# Nanobody recognition of a Microvirga flavin reductase

The target is flavin reductase from Microvirga: MTTTDDFKKAMRHLAGGVAIIATEHEGRRAGLAATAVCSVSADPPTLLVCINSGASAHEPIRASGCFSVNLLASGQDSIARCFSGETGLKGEERFTVGKWAPLVTGAPVLQGALVSFDCRVTEITRMGTHSVFFGAVAGIASRSTTRPLIYAHGTYGTFSPEGAGLWW

The starting nanobody, numbered sequentially like the target: QVQLVQSGGGLVQAGGSLRLSCAASVRDKEINIMGWYRQAPGKQRELVADIYAGGYPYYADSGKGRFTISRDNAKNTVYLQMNRLKPEDTAVYYCHARLGGPRRITAWGQGTQVTVSS

Predicted structure:
Amino acid sequence: MTTTDDFKKAMRHLAGGVAIIATEHEGRRAGLAATAVCSVSADPPTLLVCINSGASAHEPIRASGCFSVNLLASGQDSIARCFSGETGLKGEERFTVGKWAPLVTGAPVLQGALVSFDCRVTEITRMGTHSVFFGAVAGIASRSTTRPLIYAHGTYGTFSPEGAGLWW
Amino acid sequence: QVQLVQSGGGLVQAGGSLRLSCAASVRDKEINIMGWYRQAPGKQRELVADIYAGGYPYYADSGKGRFTISRDNAKNTVYLQMNRLKPEDTAVYYCHARLGGPRRITAWGQGTQVTVSS
Repeated sequence: MTTTDDFKKAMRHLAGGVAIIATEHEGRRAGLAATAVCSVSADPPTLLVCINSGASAHEPIRASGCFSVNLLASGQDSIARCFSGETGLKGEERFTVGKWAPLVTGAPVLQGALVSFDCRVTEITRMGTHSVFFGAVAGIASRSTTRPLIYAHGTYGTFSPEGAGLWW
Repeated sequence: QVQLVQSGGGLVQAGGSLRLSCAASVRDKEINIMGWYRQAPGKQRELVADIYAGGYPYYADSGKGRFTISRDNAKNTVYLQMNRLKPEDTAVYYCHARLGGPRRITAWGQGTQVTVSS
């Protein structure tokens, strides 16, 4: 019998790029840190994100119909900690960390992220504790010259290529 | 600069049906979301249903299984078919539309009364 605790322990081995999912609804911004981001299609450009139904950003994303996916670069773990709730900042207060501006949809886009995808919601599927938000990518902004921030084993790290030579 | 004109509504017996319609007066603009909220006396405005430009609906629990939202993108019009109406569905129904651009303009219709008698 697989328990919730067994599942959570096993999932800590799934290394993921760290993203901030952000939206704006009725003049208020909301966002959360997430690793559950997946490419769905290149034509048309589509991704998905999985968001806990109890997260404060869930309803604003549903209602606004837009969200950004801001993949963080190495060195941006302070932004991840803020949007995961570790700093105690909530709602609009979180957006004092980082610099944010809209791109295409009106969702706040993190300036200086590794890459940002600005998305329109196309479909939402409810699944257990989470909802899957499908997003049509309406705009992309990228920095393209640095390493991704990675989350695995309960901690933040960075990508280092295998066999990068003199890794001693 | 989006005007929404609602039609439909009125008085109906419990178990009956009504169809609400809402037309948007935009040209050359993409409307990302259209849908309905409702507000009963003494209650806060609550979601009934939204529909995204691709035709995918999102329903609040209160009308799920009884209400159907649909959208005609060519006419910028959204429809709410309400079946098996109950007295607790009595409220003012407001349509809304949200444009998909960076300014994210939201417009609301004037509201239409739906009254369900027992």

All structures and changes in binding described here are computed predictions, not measurements.

## The CDR2 and CDR3 loops

Round 1 makes Y56P in CDR2 and P102K in CDR3, and the predicted binding outlook is strongly negative. In the parent, here the starting design, Y56 rests against target T122 and E123, and binder P102 against target V104. The variant has no reliable pose. Proline may distort CDR2, or lysine may suit the nonpolar valine poorly, but the two effects cannot be separated.

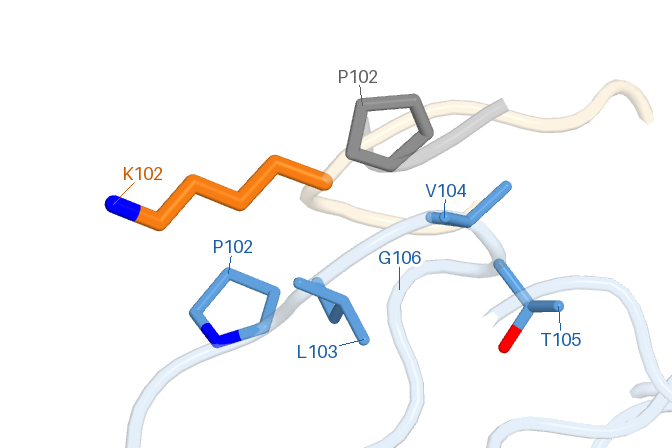
Binder P102K near target V104, T105 and G106, with the variant laid onto the parent's pose, the old side chain gray, the new one orange and target residues blue. The close-ups each come from a single predicted structure, whose polar contacts are dashed; the text counts only contacts that most of the models share.

Should Y56S and G100F be made, as in round 2, recognition is predicted to improve. Serine keeps the contact with target E123 and gives up T122. G100 offers target R120 a backbone hydrogen bond, whereas F100 lies against that arginine, whose flat guanidinium group and aliphatic stem both suit an aromatic ring. Neither mutation can be credited alone, and both enter the parent.

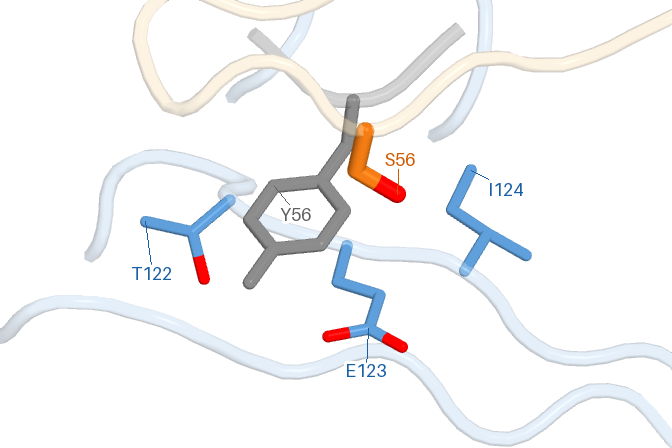
Binder Y56S beside target T122, E123 and I124.

For round 3's CDR3 variant, R98F with R104E, the computed strength of binding shrinks sharply. The parent's R98 lies against target S64 and hydrogen-bonds to its backbone, while R104 pairs with target E24 and bonds to the backbone of G106. No dependable pose remains. Phenylalanine cannot donate a hydrogen bond, and glutamate would face a like charge at E24, so either could be responsible.

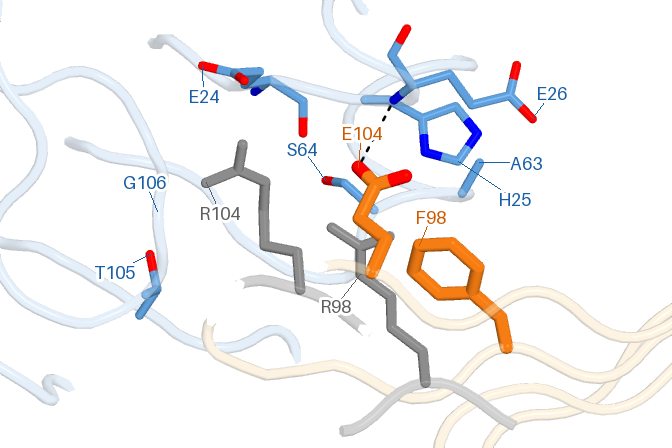
Binder R98F and R104E near target E24, H25, S64 and G106.

## Around target R62 and R126

Once round 4's D50E and R98Y are adopted, the nanobody is expected to bind far more loosely. D50, in CDR2, forms a salt bridge with target R62 in the parent. Glutamate keeps the charge but reaches further, and tyrosine may not reproduce the bond from binder R98 to target S64. With no credible pose for the variant, both explanations remain inferences.

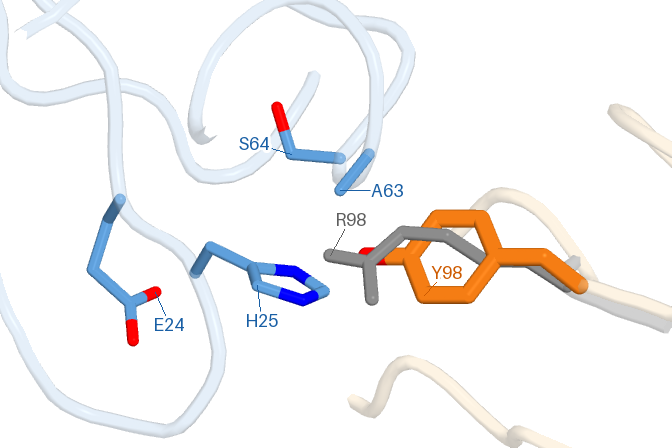
Binder R98Y near target E24, H25, A63 and S64.

Introduce Y59S and P102A in round 5, and the prediction is no real shift in binding. CDR2 position 59 hydrogen-bonds to target R126 through its backbone, which serine does just as tyrosine did. Binder P102 only grazes target V104, T105 and G106, and alanine makes no lasting contact. Neither original side chain seems to contribute much, and the parent is kept.

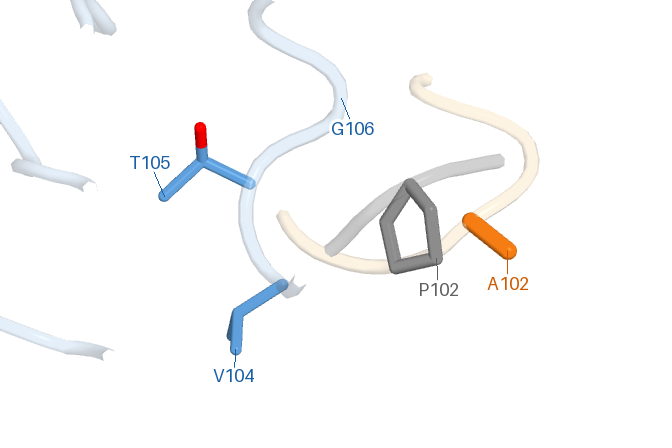
Binder P102A near target V104, T105 and G106.

What round 6's Y52L does to predicted binding, relative to the parent, is reduce it greatly. Y52, in CDR2, hydrogen-bonds to the backbone of target R62 and sits against V121 and I124. Leucine is nonpolar but lacks both the ring and the hydroxyl, and the model cannot place the variant with confidence. This lone substitution suggests that the site needs more than hydrophobicity.

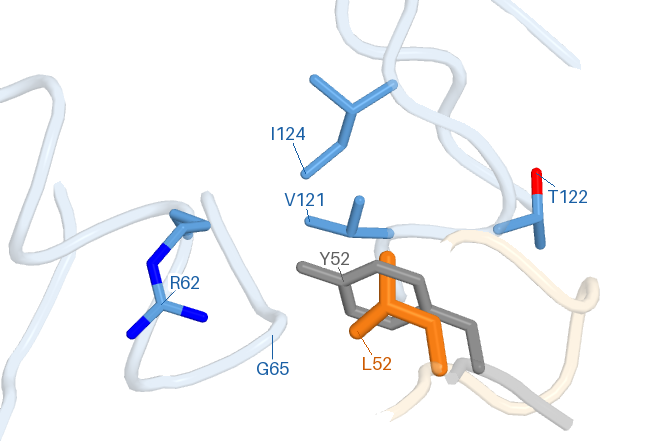
Binder Y52L among target R62, G65, V121 and I124.

Round 7 pairs Y58F with R98D, and the computed outlook is strongly negative. The parent's Y58, in CDR2, lies against target R62, I124 and R126 and hydrogen-bonds to R126. Phenylalanine removes its hydroxyl, while aspartate at binder position 98 reverses a charge and removes the side chain that bonds to target S64. The pose becomes uncertain, and the loss cannot be assigned to the hydroxyl alone.

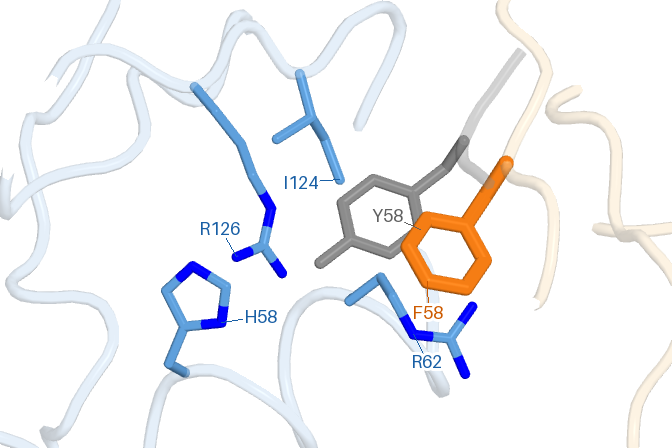
Binder Y58F among target H58, R62, I124 and R126.

## CDR1 and the length of CDR3

Should round 8's I33M and F100D be made, recognition is expected to deteriorate badly. M33, in CDR1, skims target residues 62 to 65 as isoleucine did. D100 keeps the contact with target R120, adds a salt bridge to it and touches T105. Elsewhere, binder Y52 gains packing on target R62, but binder L47 loses it, and Y58 stops packing against target I124 and R126. A new salt bridge does not guarantee a better interface, perhaps because it cannot repay the lost packing.

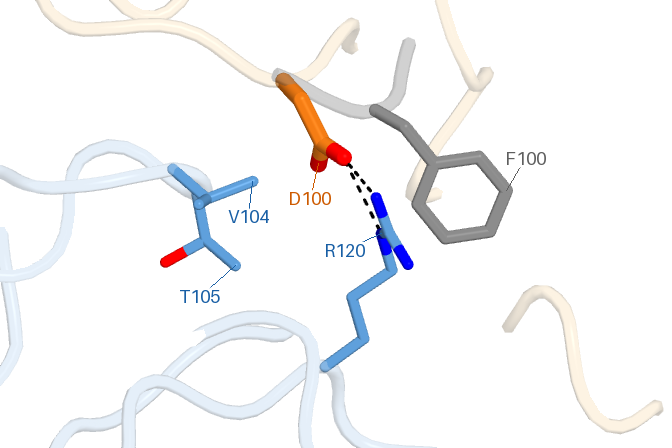
Binder F100D beside target V104, T105 and R120.

For the P102H variant of round 9, the predicted strength of binding persists. Histidine gives up proline's faint contact with target residues 104 to 106. Binder N32 and G54 gain hydrogen bonds to the target backbone at V121 and T122 respectively, and F100 reaches target G65, while binder D61 loses its salt bridge with target R126. These shifts appear to balance, and the parent stays.

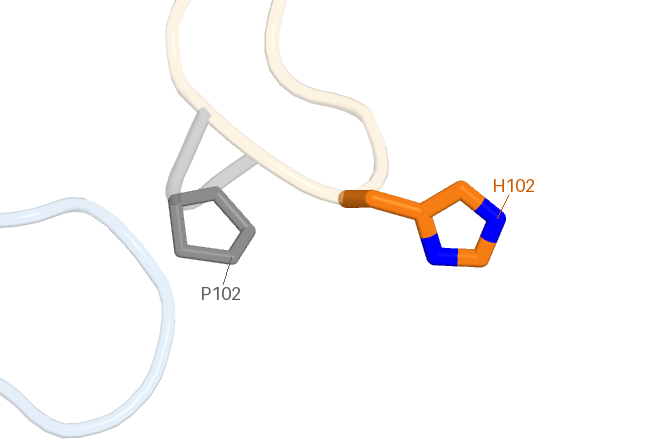
Binder P102H, with the old binder laid onto the new pose and no target residue close enough to draw.

Once R98T and G101D are adopted in round 10, the nanobody is predicted to bind much more loosely, with no settled pose. Threonine is probably too short to replace R98 at target S64. G101 lies just within reach of target V104 and T105, where aspartate would add bulk and charge and restrict the loop's backbone. Either change could account for the result.

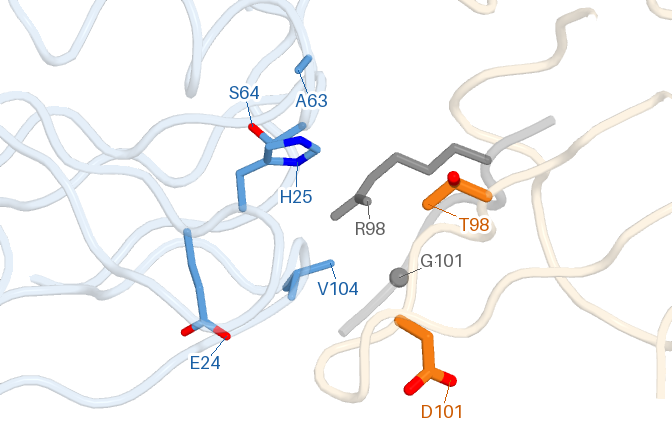
Binder R98T and G101D near target E24, H25, S64 and V104.

Introduce I105K in round 11, and what the model gives is an improvement in binding. Neither isoleucine nor lysine at this CDR3 position holds a contact with the target. The gains appear in CDR1, where N32 bonds to the backbone of target S64 and I33 settles against S64 and G65. The effect seems indirect, and the contacts do not show how it arises. K105 joins the parent.

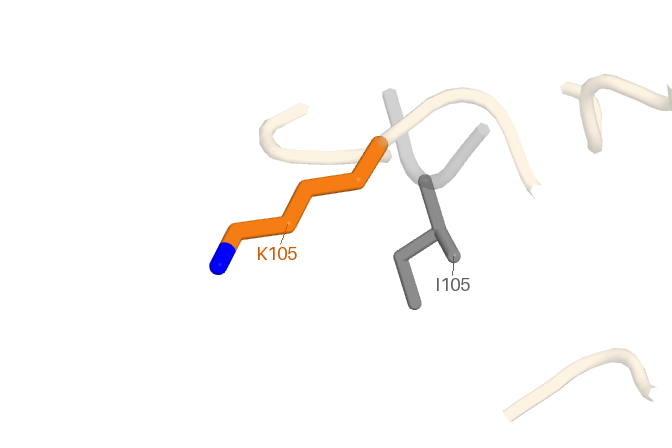
Binder I105K, with the old binder laid onto the new pose and no target residue near enough to show.

## The target strand from R120 to I124 and its neighbors

What round 12's Y52W and F100Y do to computed binding is reduce it severely, leaving no trustworthy pose. The parent's Y52 fits against target G65, V121 and I124 while bonding to the backbone of R62. Tryptophan is larger and places its donor differently, so it may not fit. F100Y adds a hydroxyl to the ring beside target R120, with an effect that cannot be isolated.

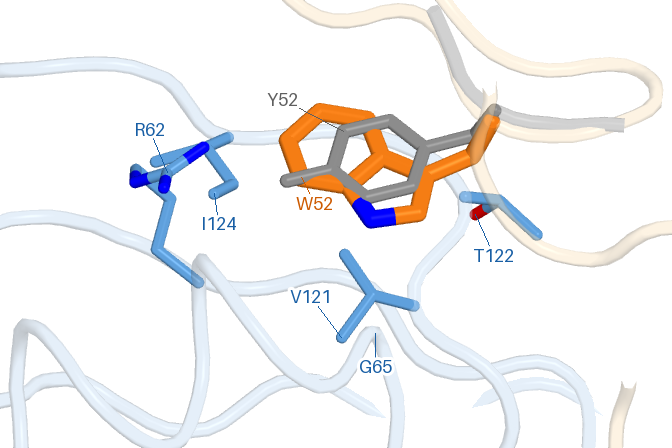
Binder Y52W among target R62, G65, V121 and I124.

Round 13 combines Y58K with G101E, and the predicted outlook is again strongly negative. Lysine would replace the ring lying against target R62 and R126 with a charge that both arginines repel. In this parent, binder G101 makes a backbone-to-backbone hydrogen bond with target T105, which may depend on glycine's flexibility. The variant cannot be placed reliably, so both causes remain possible.

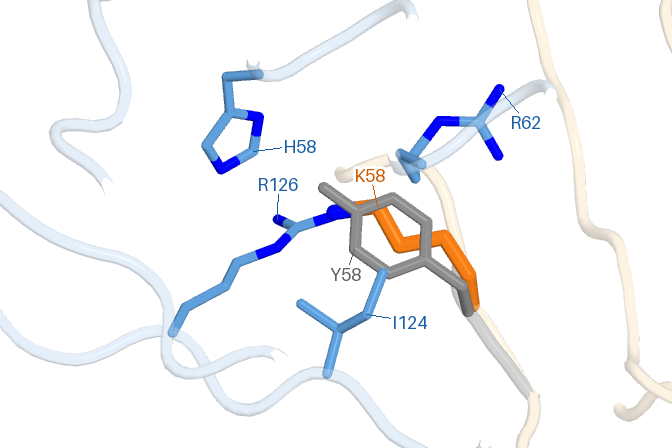
Binder Y58K near target R62, I124 and R126, with the variant laid onto the parent's pose.

Should K29S and G54N be made, as in round 14, recognition is predicted to improve. CDR1 position 29 has no stable contact before or after. In CDR2, however, N54 rests on target T122 and hydrogen-bonds to its backbone, where glycine had no lasting contact. Binder N32 also trades its bond to target S64 for one to R120. The asparagine offers the more direct explanation, though it is not tested alone, and both mutations are carried forward.

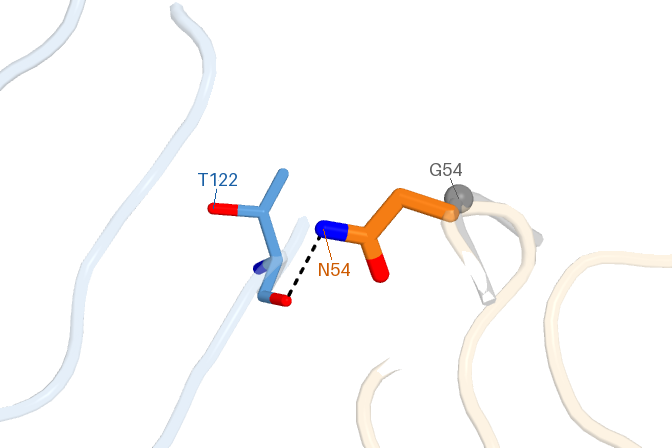
Binder G54N beside target T122.

For round 15's Y52F and F100S variant, the modelled strength of binding shrinks. F52 still lies against target V121 and I124 and adds T122, but cannot bond to the backbone of R62. S100 touches target R120 yet loses phenylalanine's contacts with V104 and T105. In CDR1, E30 and N32 let go of target R120, and I33 leaves S64. The pose survives, unlike with Y52L or Y52W, hinting that a six-membered ring fits position 52.

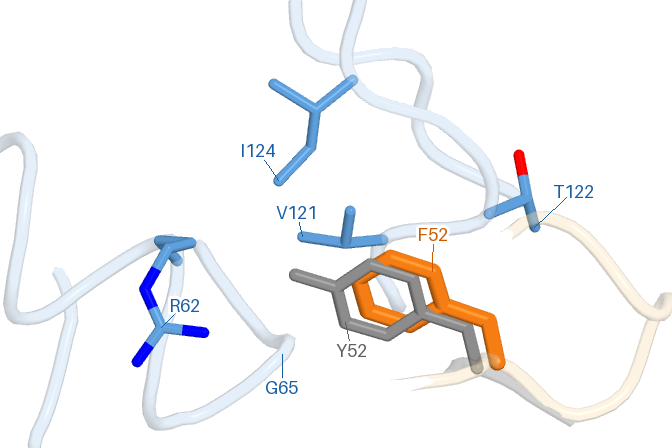
Binder Y52F among target R62, V121, T122 and I124.

Once N54D and Y58L are adopted in round 16, the nanobody is expected to bind far more loosely, and its pose is unresolved. Aspartate resembles N54 in shape but lacks the amide donor that probably bonds to the backbone of target T122. Leucine removes the flat ring that Y58 lays against target R62 and I124. Either loss could matter.

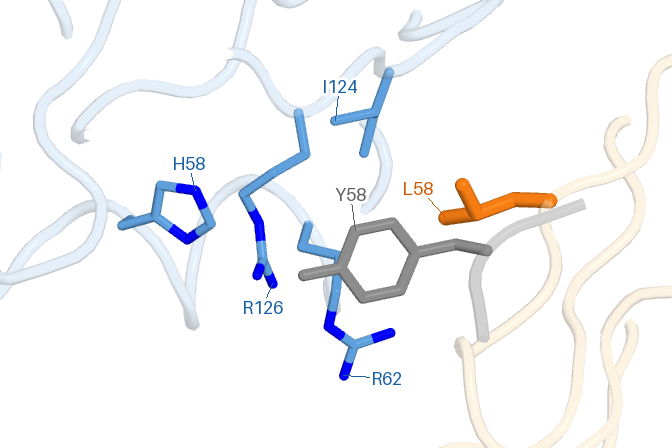
Binder Y58L among target H58, R62, I124 and R126.

Introduce N54R in round 17, and the prediction is a steep decline in binding, with no convincing pose. Arginine can donate hydrogen bonds, but it is much longer than asparagine and carries a charge. The parent's close contact with target T122 and its backbone seems to call for a compact, neutral residue.

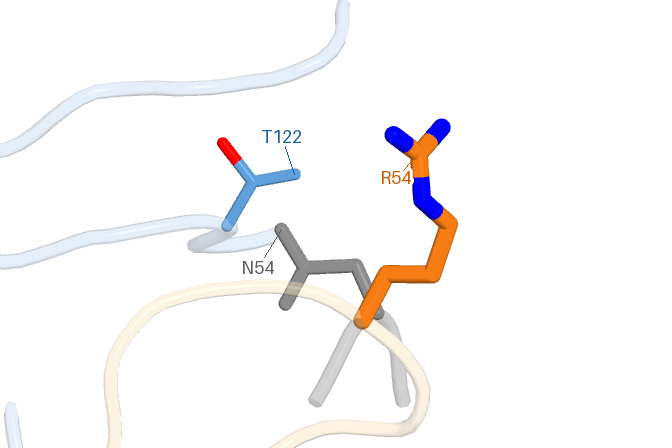
Binder N54R beside target T122, with the variant laid onto the parent's pose.

## Binder position 50 and target R62

What round 18's D50N does to predicted binding is reduce it greatly. Asparagine nearly matches aspartate in size but cannot form its salt bridge with target R62, and the model finds no secure pose. This single change points to the importance of the charge. The earlier D50E variant suggests that length may matter too, although it also carries R98Y.

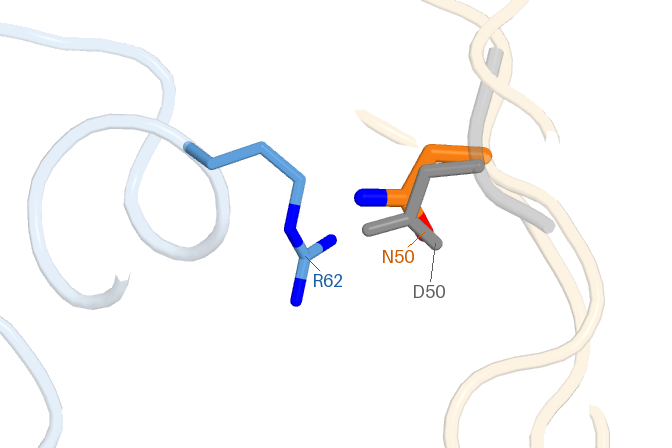
Binder D50N beside target R62.

## What the target asks of a binder

The best design is the parent established in round 14, carrying K29S, G54N, Y56S, G100F and I105K. It has a confidently modelled interface and is predicted to bind far better than the start.

Its sequence is: QVQLVQSGGGLVQAGGSLRLSCAASVRDSEINIMGWYRQAPGKQRELVADIYANGSPYYADSGKGRFTISRDNAKNTVYLQMNRLKPEDTAVYYCHARLFGPRRKTAWGQGTQVTVSS

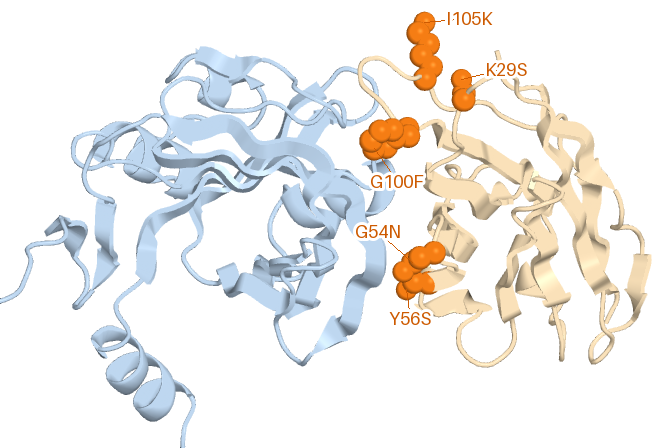
The whole final complex, with the target pale blue, the binder pale orange and side chains that differ from the start as orange spheres.

The predictions favor a binder built around target R62. Binder D50 supplies a short acidic partner, Y37 a hydrogen bond, and L47 and Y58 packing, while Y52 bonds to the arginine's backbone and covers target V121 and I124. The clearest evidence is for keeping D50 and Y52, where single substitutions are very costly.

Along the target strand, the predictions favor a compact amide at binder position 54 for T122 and accept serine at 56 beside E123. They favor phenylalanine at 100, against target V104, T105 and R120, with binder E30 and N32 also engaging that arginine. Binder R98 reaches target E24, H25 and S64. Every variant replacing R98, Y58 or G101 fares much worse, but always with a second mutation, so keeping each is a prudent inference. Lysine is preferred to isoleucine at binder position 105 despite making no steady contact.

Binder position 59 tolerates serine, and 102 tolerates alanine or histidine. The changes to avoid, by these predictions, are neutralizing D50, removing the ring at 52, putting a long charged side chain at 54, and counting on a new salt bridge when established packing is lost.